Mutating a minibinder against replication factor A protein 3

The target was replication factor A protein 3 from Hermanssonia centrifuga.

Target sequence: MSSEYVSPRVNSARLPDFVGRSVRLVGKVIRVDDNSNEMIVQASDSGEVKVKLLNDSSDVTSSYVEIIGTVLDVDTMKMMACIDMGEDLGQNTLIFF

Starting binder: HLSERERKQRLYELAIRVAFVVIQRLKAGEPVTKADFMQIIREVAREAGYGELIPELLEKAESYLGIEEGVIDPAVMEYAARNMVRVLRREAQ

Predicted complex (target, then binder):
Amino acid sequence: MSSEYVSPRVNSARLPDFVGRSVRLVGKVIRVDDNSNEMIVQASDSGEVKVKLLNDSSDVTSSYVEIIGTVLDVDTMKMMACIDMGEDLGQNTLIFF
Amino acid sequence: HLSERERKQRLYELAIRVAFVVIQRLKAGEPVTKADFMQIIREVAREAGYGELIPELLEKAESYLGIEEGVIDPAVMEYAARNMVRVLRREAQ
Repeated sequence: MSSEYVSPRVNSARLPDFVGRSVRLVGKVIRVDDNSNEMIVQASDSGEVKVKLLNDSSDVTSSYVEIIGTVLDVDTMKMMACIDMGEDLGQNTLIFF
Repeated sequence: HLSERERKQRLYELAIRVAFVVIQRLKAGEPVTKADFMQIIREVAREAGYGELIPELLEKAESYLGIEEGVIDPAVMEYAARNMVRVLRREAQ
């Protein structure tokens, strides 16, 4: 049930393979740009991904997030959901992503 | 005939009820599509007697969902429902 509806989890290197499709990407929020309504998330493979936000940046409250969104280009996503992962992910949590 | 303040308060209250319905369906294992979400808005607003607010609530939901028609990931729908509540609470002060 749940697995057939869940977007695949990818790192930044895999984004080109998923253009036009929904993915999950875990990463650290590096920068938020209120003027352009975008943010930069550094994925586990160190690649930076530009994330276009649904609303203003005020709903981003954590350093670590899981972004669910549509891949627009090799390094760009349109956010559909942002799940807070906390300020300081444990070492064990990071090694699984 | 509702003041602007009263209208914003009703939108916020409706969003809470919509989010409750969406989240309960998701917890029951039922998928909620974008079309289902929009229909829940219509049903909740009509049941509450605020059918005149349906166009605005649909417009706000469309802007908050931001999802492709075929996406049914339950985390996306729960986020959309909660985000609609958050935004409308802010607008109602």

All structures and binding outcomes here were predicted by computation, not measured.

The binder was first modified through Q9→R/D73→E/N83→L, and its predicted affinity rose. E73 kept the aspartate's hydrogen bonds to target S7 and salt bridge to target R24, while its longer side chain also packed against target Y5, V6 and S7. In helix 4, L83 traded a hydrogen bond to target N55 for packing on target L54 and S57. R9 made no steady contact. The pose shifted, with binder Y79 gaining target M79 as V71 and I72 lost their packing. The added packing plausibly helped, and this candidate became the best design so far.

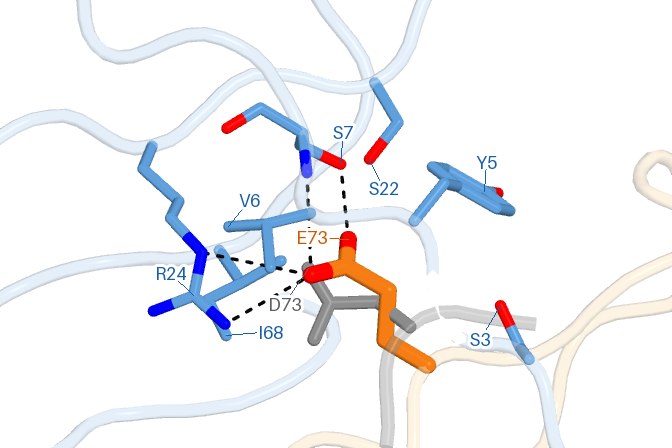
D73→E near target Y5, V6, S7 and R24, with the old side chain gray, the new one orange and target residues blue. These views use one predicted model apiece and draw its polar contacts as dashes; only those that persist from model to model count as bonds in the text.

In this binder, I72→T/V76→I/R90→K reduced predicted binding. I72 had made no steady contact, but V76 had rested on target I68 and M80, and R90 had bonded to target D56 and D59. The candidate could not be docked with confidence, so the cause remained unclear.

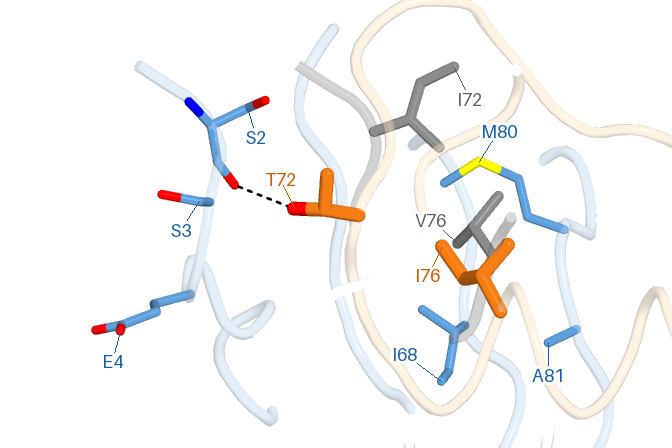
V76→I and I72→T, with target E4, I68 and M80.

Once A75→H/Y79→F/R86→K was in the sequence, expected affinity was much lower, and no reliable pose emerged. A75 had grazed target R24, I68, A81 and I83, perhaps leaving too little room for histidine. Y79 had packed on target L54, M79, A81 and C82, and R86 had paired with target D59, so any of the three could have mattered.

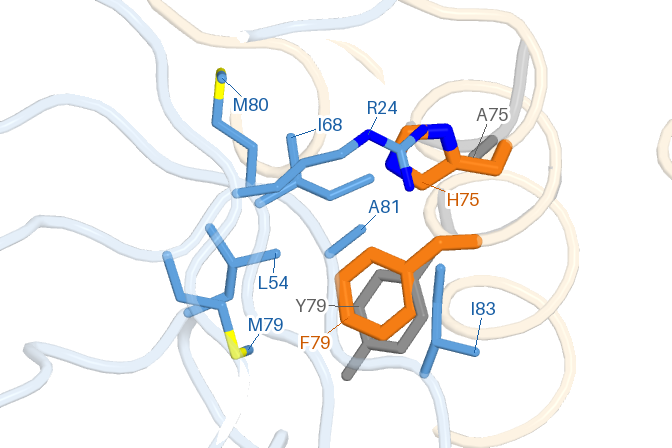
Y79→F and A75→H laid onto the earlier pose, with target R24, L54, M79 and A81.

The binder was next altered through I67→P/M77→A, and its computed affinity rose. Neither position touched the target steadily before or after. Proline may have stiffened the loop leading to E73, but the contacts did not explain the gain. Both mutations were carried forward.

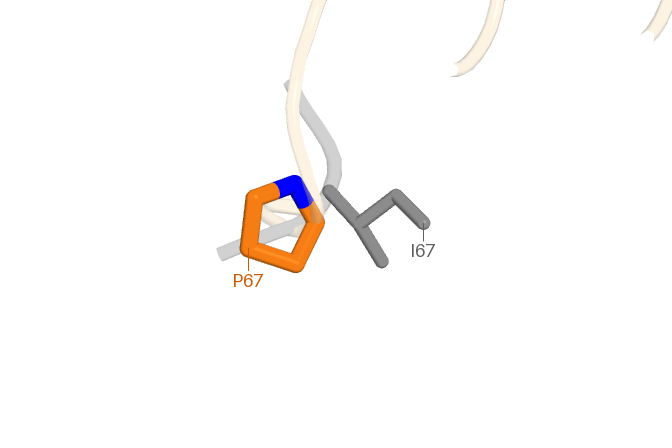
I67→P, with no target residue close enough to be drawn.

In the updated binder, E73→P/P74→A/L83→N/R86→I sharply reduced predicted binding and left the pose uncertain. The candidate gave up the carboxylate that engaged target S7 and R24, the leucine on target L54 and the arginine lying against target D59. P74 had only brushed target Y5. Several anchors vanished together, so none could be singled out.

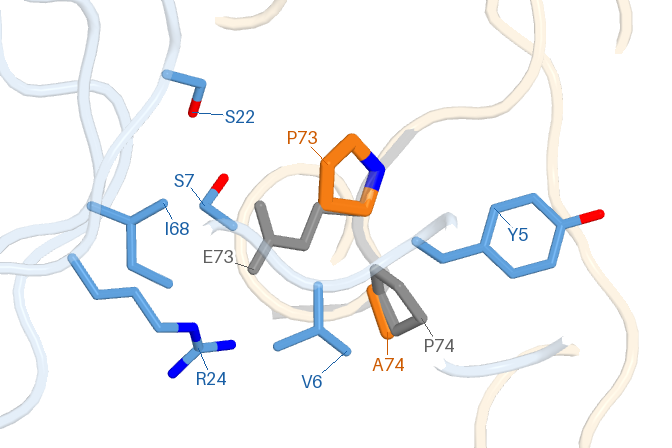
E73→P and P74→A laid onto the earlier pose, with target Y5, S7 and R24.

With E73→V/R90→F in place, expected affinity was far lower, again without a trustworthy pose. R90 barely reached target D56 in the best design so far, whereas E73 was extensively engaged. Valine can neither form side-chain hydrogen bonds nor pair with target R24, making it the likelier cause.

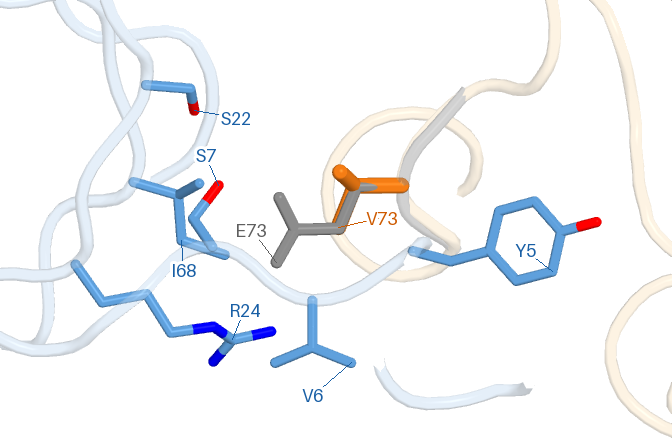
E73→V laid onto the earlier pose, with target Y5, S7 and R24.

Through E59→A/S63→D/E91→R, the binder's predicted affinity rose. In helix 3, S63 had only grazed target L54, while D63 hydrogen-bonded to target N55. Replacing E91 removed a negative charge near target D56, although R91 found no steady partner. Binder position 59 had none in either form. The new bond and reduced repulsion may both have helped, and all three mutations were kept.

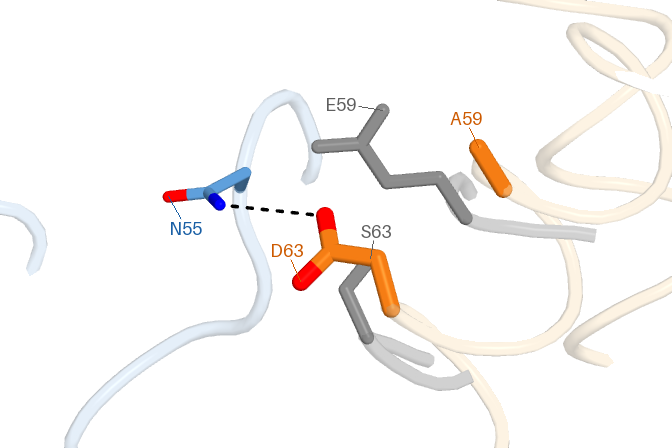
S63→D and E59→A, with target N55.

In this binder, E73→H/Y79→F/L83→R greatly weakened modelled binding, and no dependable pose was found. Histidine lacked the negative charge that suited target R24, and arginine put a charge where leucine had packed on target L54. Either could have hurt, as could removing the hydroxyl of Y79.

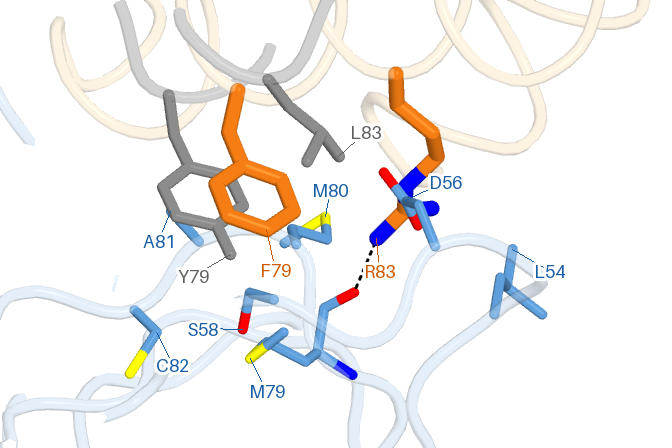
Y79→F and L83→R, with target L54, D56, M79 and A81.

Once V71→L/R86→M was introduced, computed affinity was much lower. L71 barely touched target Y5, on which valine had packed. Uncharged M86 lost the salt bridge to target D59, and the bond from binder D63 to target N55 also disappeared. Both ends of the interface appeared to loosen.

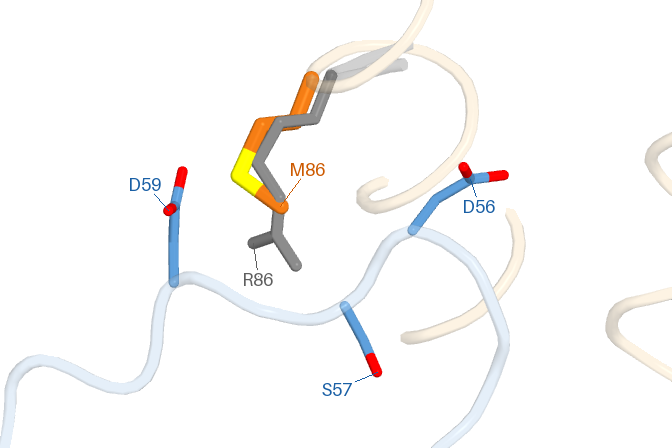
R86→M, with target D56, S57 and D59.

The binder was modified through Y64→Q/E73→K, and its predicted affinity fell steeply. Y64 had hydrogen-bonded to target D56, and E73 had paired with target R24. A lysine would be expected to repel that arginine, although the pose was too uncertain to confirm this.

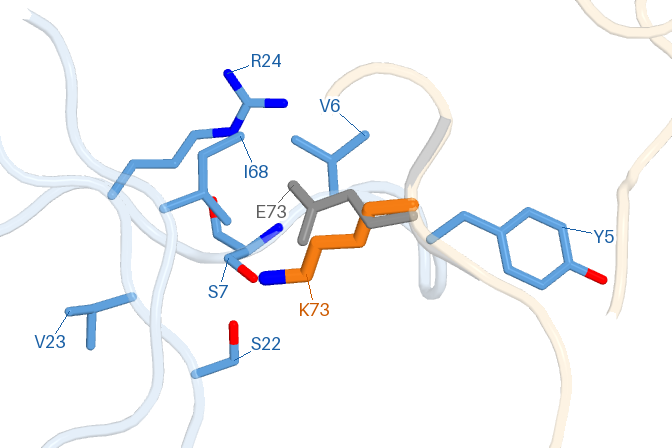
E73→K laid onto the earlier pose, with target Y5, S7 and R24.

In the same binder, V71→L/R86→K/R90→E reduced predicted binding. L71 again barely reached target Y5, and E90 placed a like charge near target D59. K86, however, preserved the salt bridge to that aspartate, and binder K60 gained one to target D56. The loss was milder than with V71→L/R86→M, suggesting that positive charge at position 86 mattered.

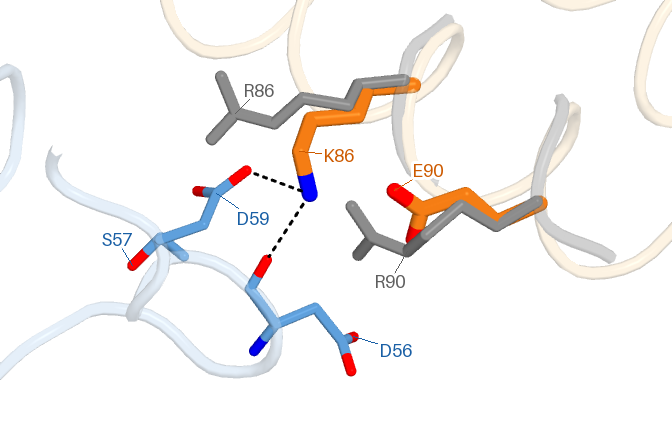
R86→K and R90→E, with target D56, S57 and D59.

With the reversions E73→D/L83→N in the sequence, expected affinity was far lower. D73 retained the bonds to target S7 and R24 but lost the surrounding packing. N83 made no steady contact, and binder Y79 lost target M79. Together, E73 and L83 thus seemed to supply packing that polar bonds alone could not replace.

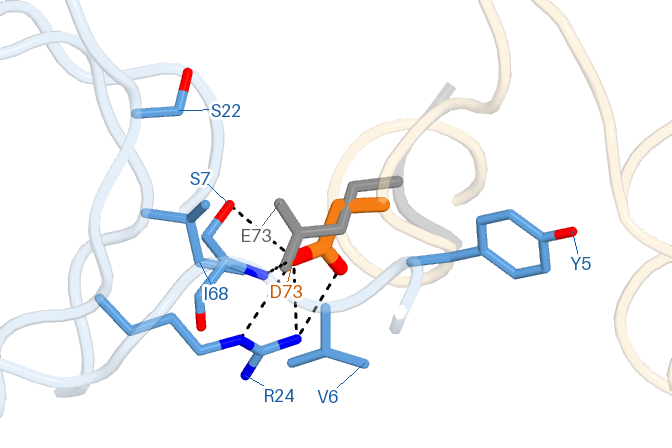
E73→D, with target Y5, V6, S7 and R24.

The binder was then changed through K8→R/Q24→R/K27→R/Y50→L, and its computed affinity rose. These positions, three in helix 1 and one in a loop, had no steady target contact before or after, so the interface offered no explanation. The candidate became the best design so far.

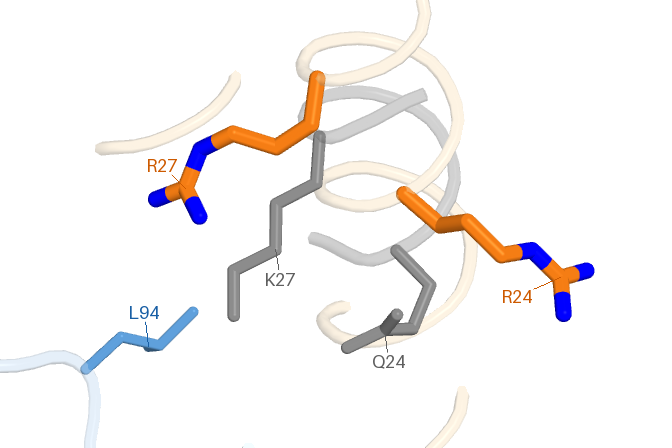
Binder mutations K27→R and Q24→R, with target L94.

In this binder, E30→M/Y79→F/V85→I reduced modelled binding. F79 packed on the same target residues as tyrosine, and position 30 stayed out of contact. I85 lost the packing that valine had made on target F96. That loss or the missing hydroxyl may have been responsible.

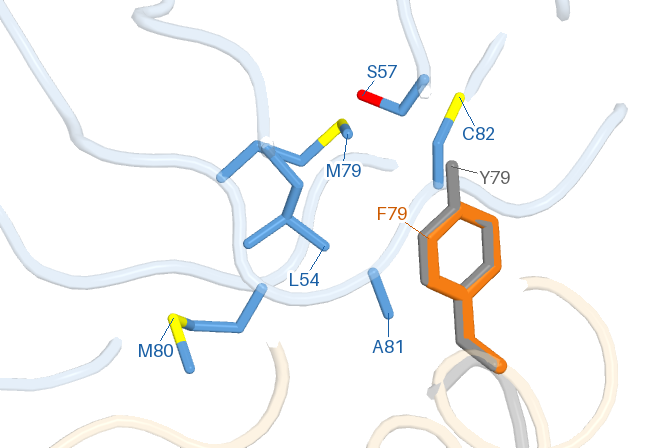
Y79→F, with target L54, M79, A81 and C82.

Once V71→R/R90→V was present, predicted affinity was much lower. R71 still packed on target Y5 and added a hydrogen bond to the backbone of target S3, while binder E73 gained target I68. V90, however, lost the arginine's bond to the backbone of target D56. The new contacts apparently did not compensate.

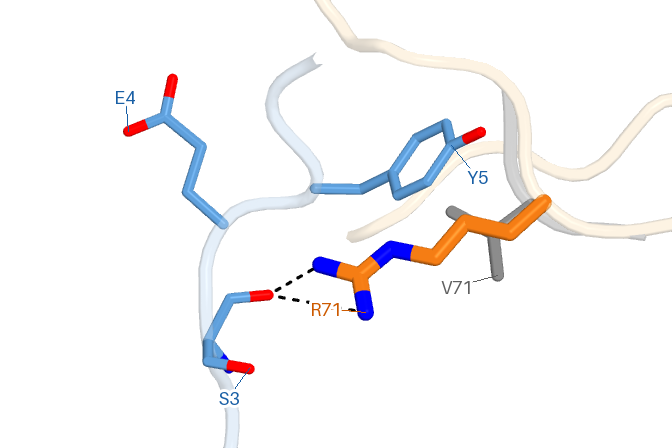
V71→R, with target S3, E4 and Y5.

Through P31→K/R90→K, the binder's expected affinity fell. K31 packed on target Y5, whereas proline had only brushed target M1. K90 lost the backbone bond to target D56 and barely touched target D59. Arginine's reach and hydrogen-bonding capacity may have mattered beyond its charge, though removing the loop proline could also have been costly.

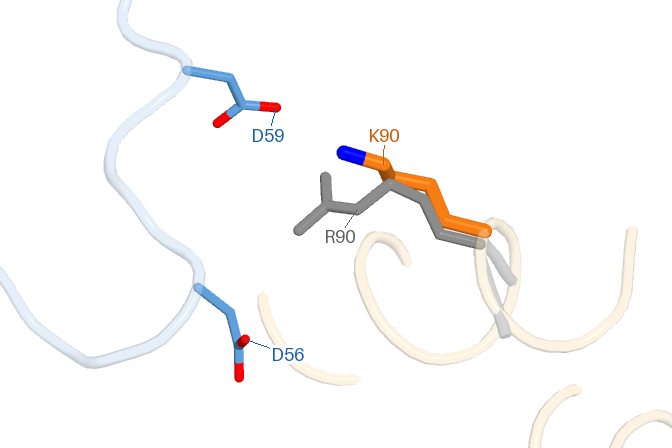
R90→K, with target D56 and D59.

In this binder, A19→R/V87→A boosted predicted binding. Position 19 in helix 1 remained without steady contact. A87 packed on target D56 as valine had, and binder L83 now reached that residue too. The smaller side chain may have let helix 4 settle closer. Both mutations were retained.

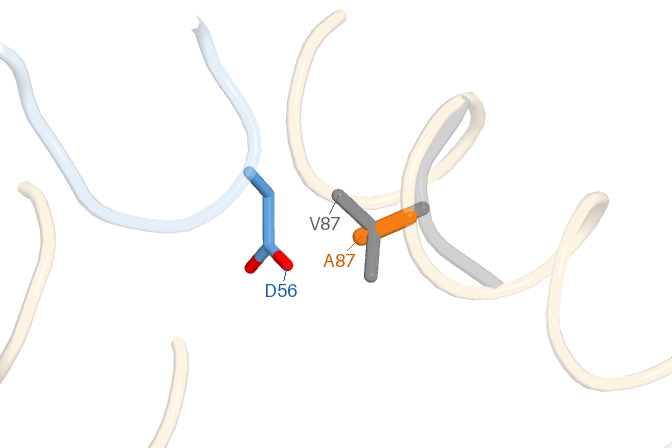
V87→A, with target D56.

With L65→F/L83→I in the sequence, computed affinity was far lower. L65 had grazed target M80, while F65 formed a backbone hydrogen bond with target K78, and binder Y64 gained target L54. Yet I83 kept only target S57, losing L54 and D56, and binder R90 lost its salt bridge to target D59. Isoleucine, branched nearer the backbone, probably fitted less well than leucine.

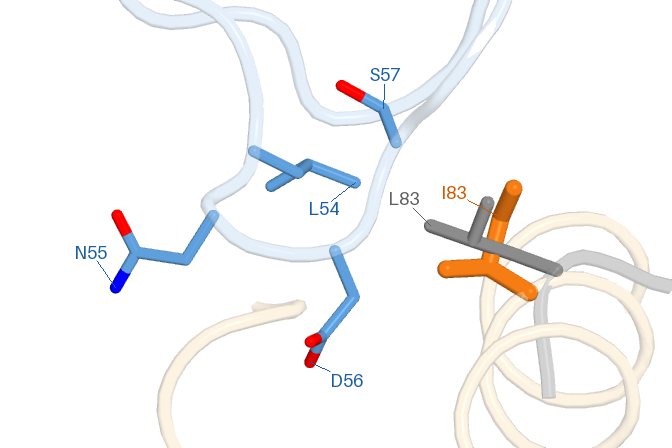
L83→I, with target L54, D56 and S57.

The binder was modified through D63→E/E73→Y/L83→Y, and its predicted affinity fell sharply. E63 lost the bond to target N55. Y73 hydrogen-bonded to the backbone of target Y5 and S7 but could not form a salt bridge with target R24. Y83 packed on target L54 and N55, leaving D56 and S57. The pose shifted, perhaps to accommodate the rings. Binder Y64 moved onto target L54 and M80, K60 and Y64 lost their bonds to target D56, and Y79 lost target L54.

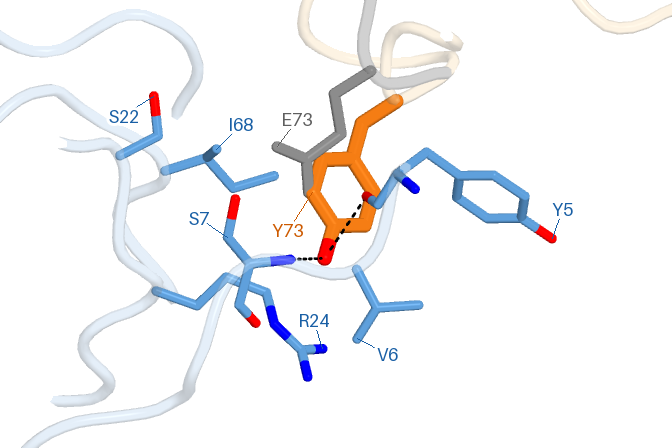
E73→Y, with target Y5, S7, R24 and I68.

The best design overall was the candidate that introduced A19→R/V87→A. It had a confidently modelled interface and was predicted to bind far better than the starting binder.

Final binder: HLSERERRRRLYELAIRVRFVVIRRLRAGEPVTKADFMQIIREVAREAGLGELIPELLAKAEDYLGPEEGVIEPAVAEYAARLMVRALRRRAQ

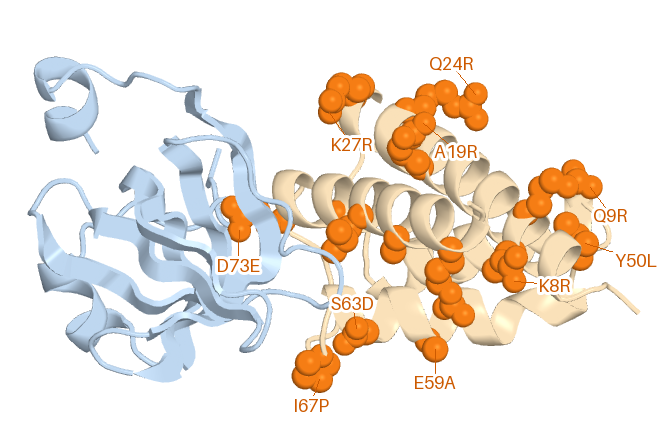
The final complex, with the target pale blue, the binder pale orange and side chains that differ from the start as orange spheres.

For this target, the predictions favored glutamate at binder position 73, pairing with target R24 and hydrogen-bonding to target S7 while packing along target Y5 and V6. Beside it, V71 rested on target Y5. Helix 4 supplied a largely nonpolar centre, with V76 on target I68 and M80, Y79 on target L54, M79, A81 and C82, and L83 on target L54, D56 and S57. Around the target's acidic loop, the predictions favored a small residue at binder position 87 and arginines at 86 and 90 facing target D59. From helix 3, K60 and Y64 engaged target D56, and D63 engaged target N55.

Predicted binding suffered in candidates that replaced E73 or L83, even with close relatives, removed the positive charge at 86, or substituted V71, Y79 or R90. Acidic side chains on helix 4 near target D56 and D59 also appeared best avoided. Because every candidate combined mutations, these preferences were inferred from recurring patterns, and no single mutation was tested alone.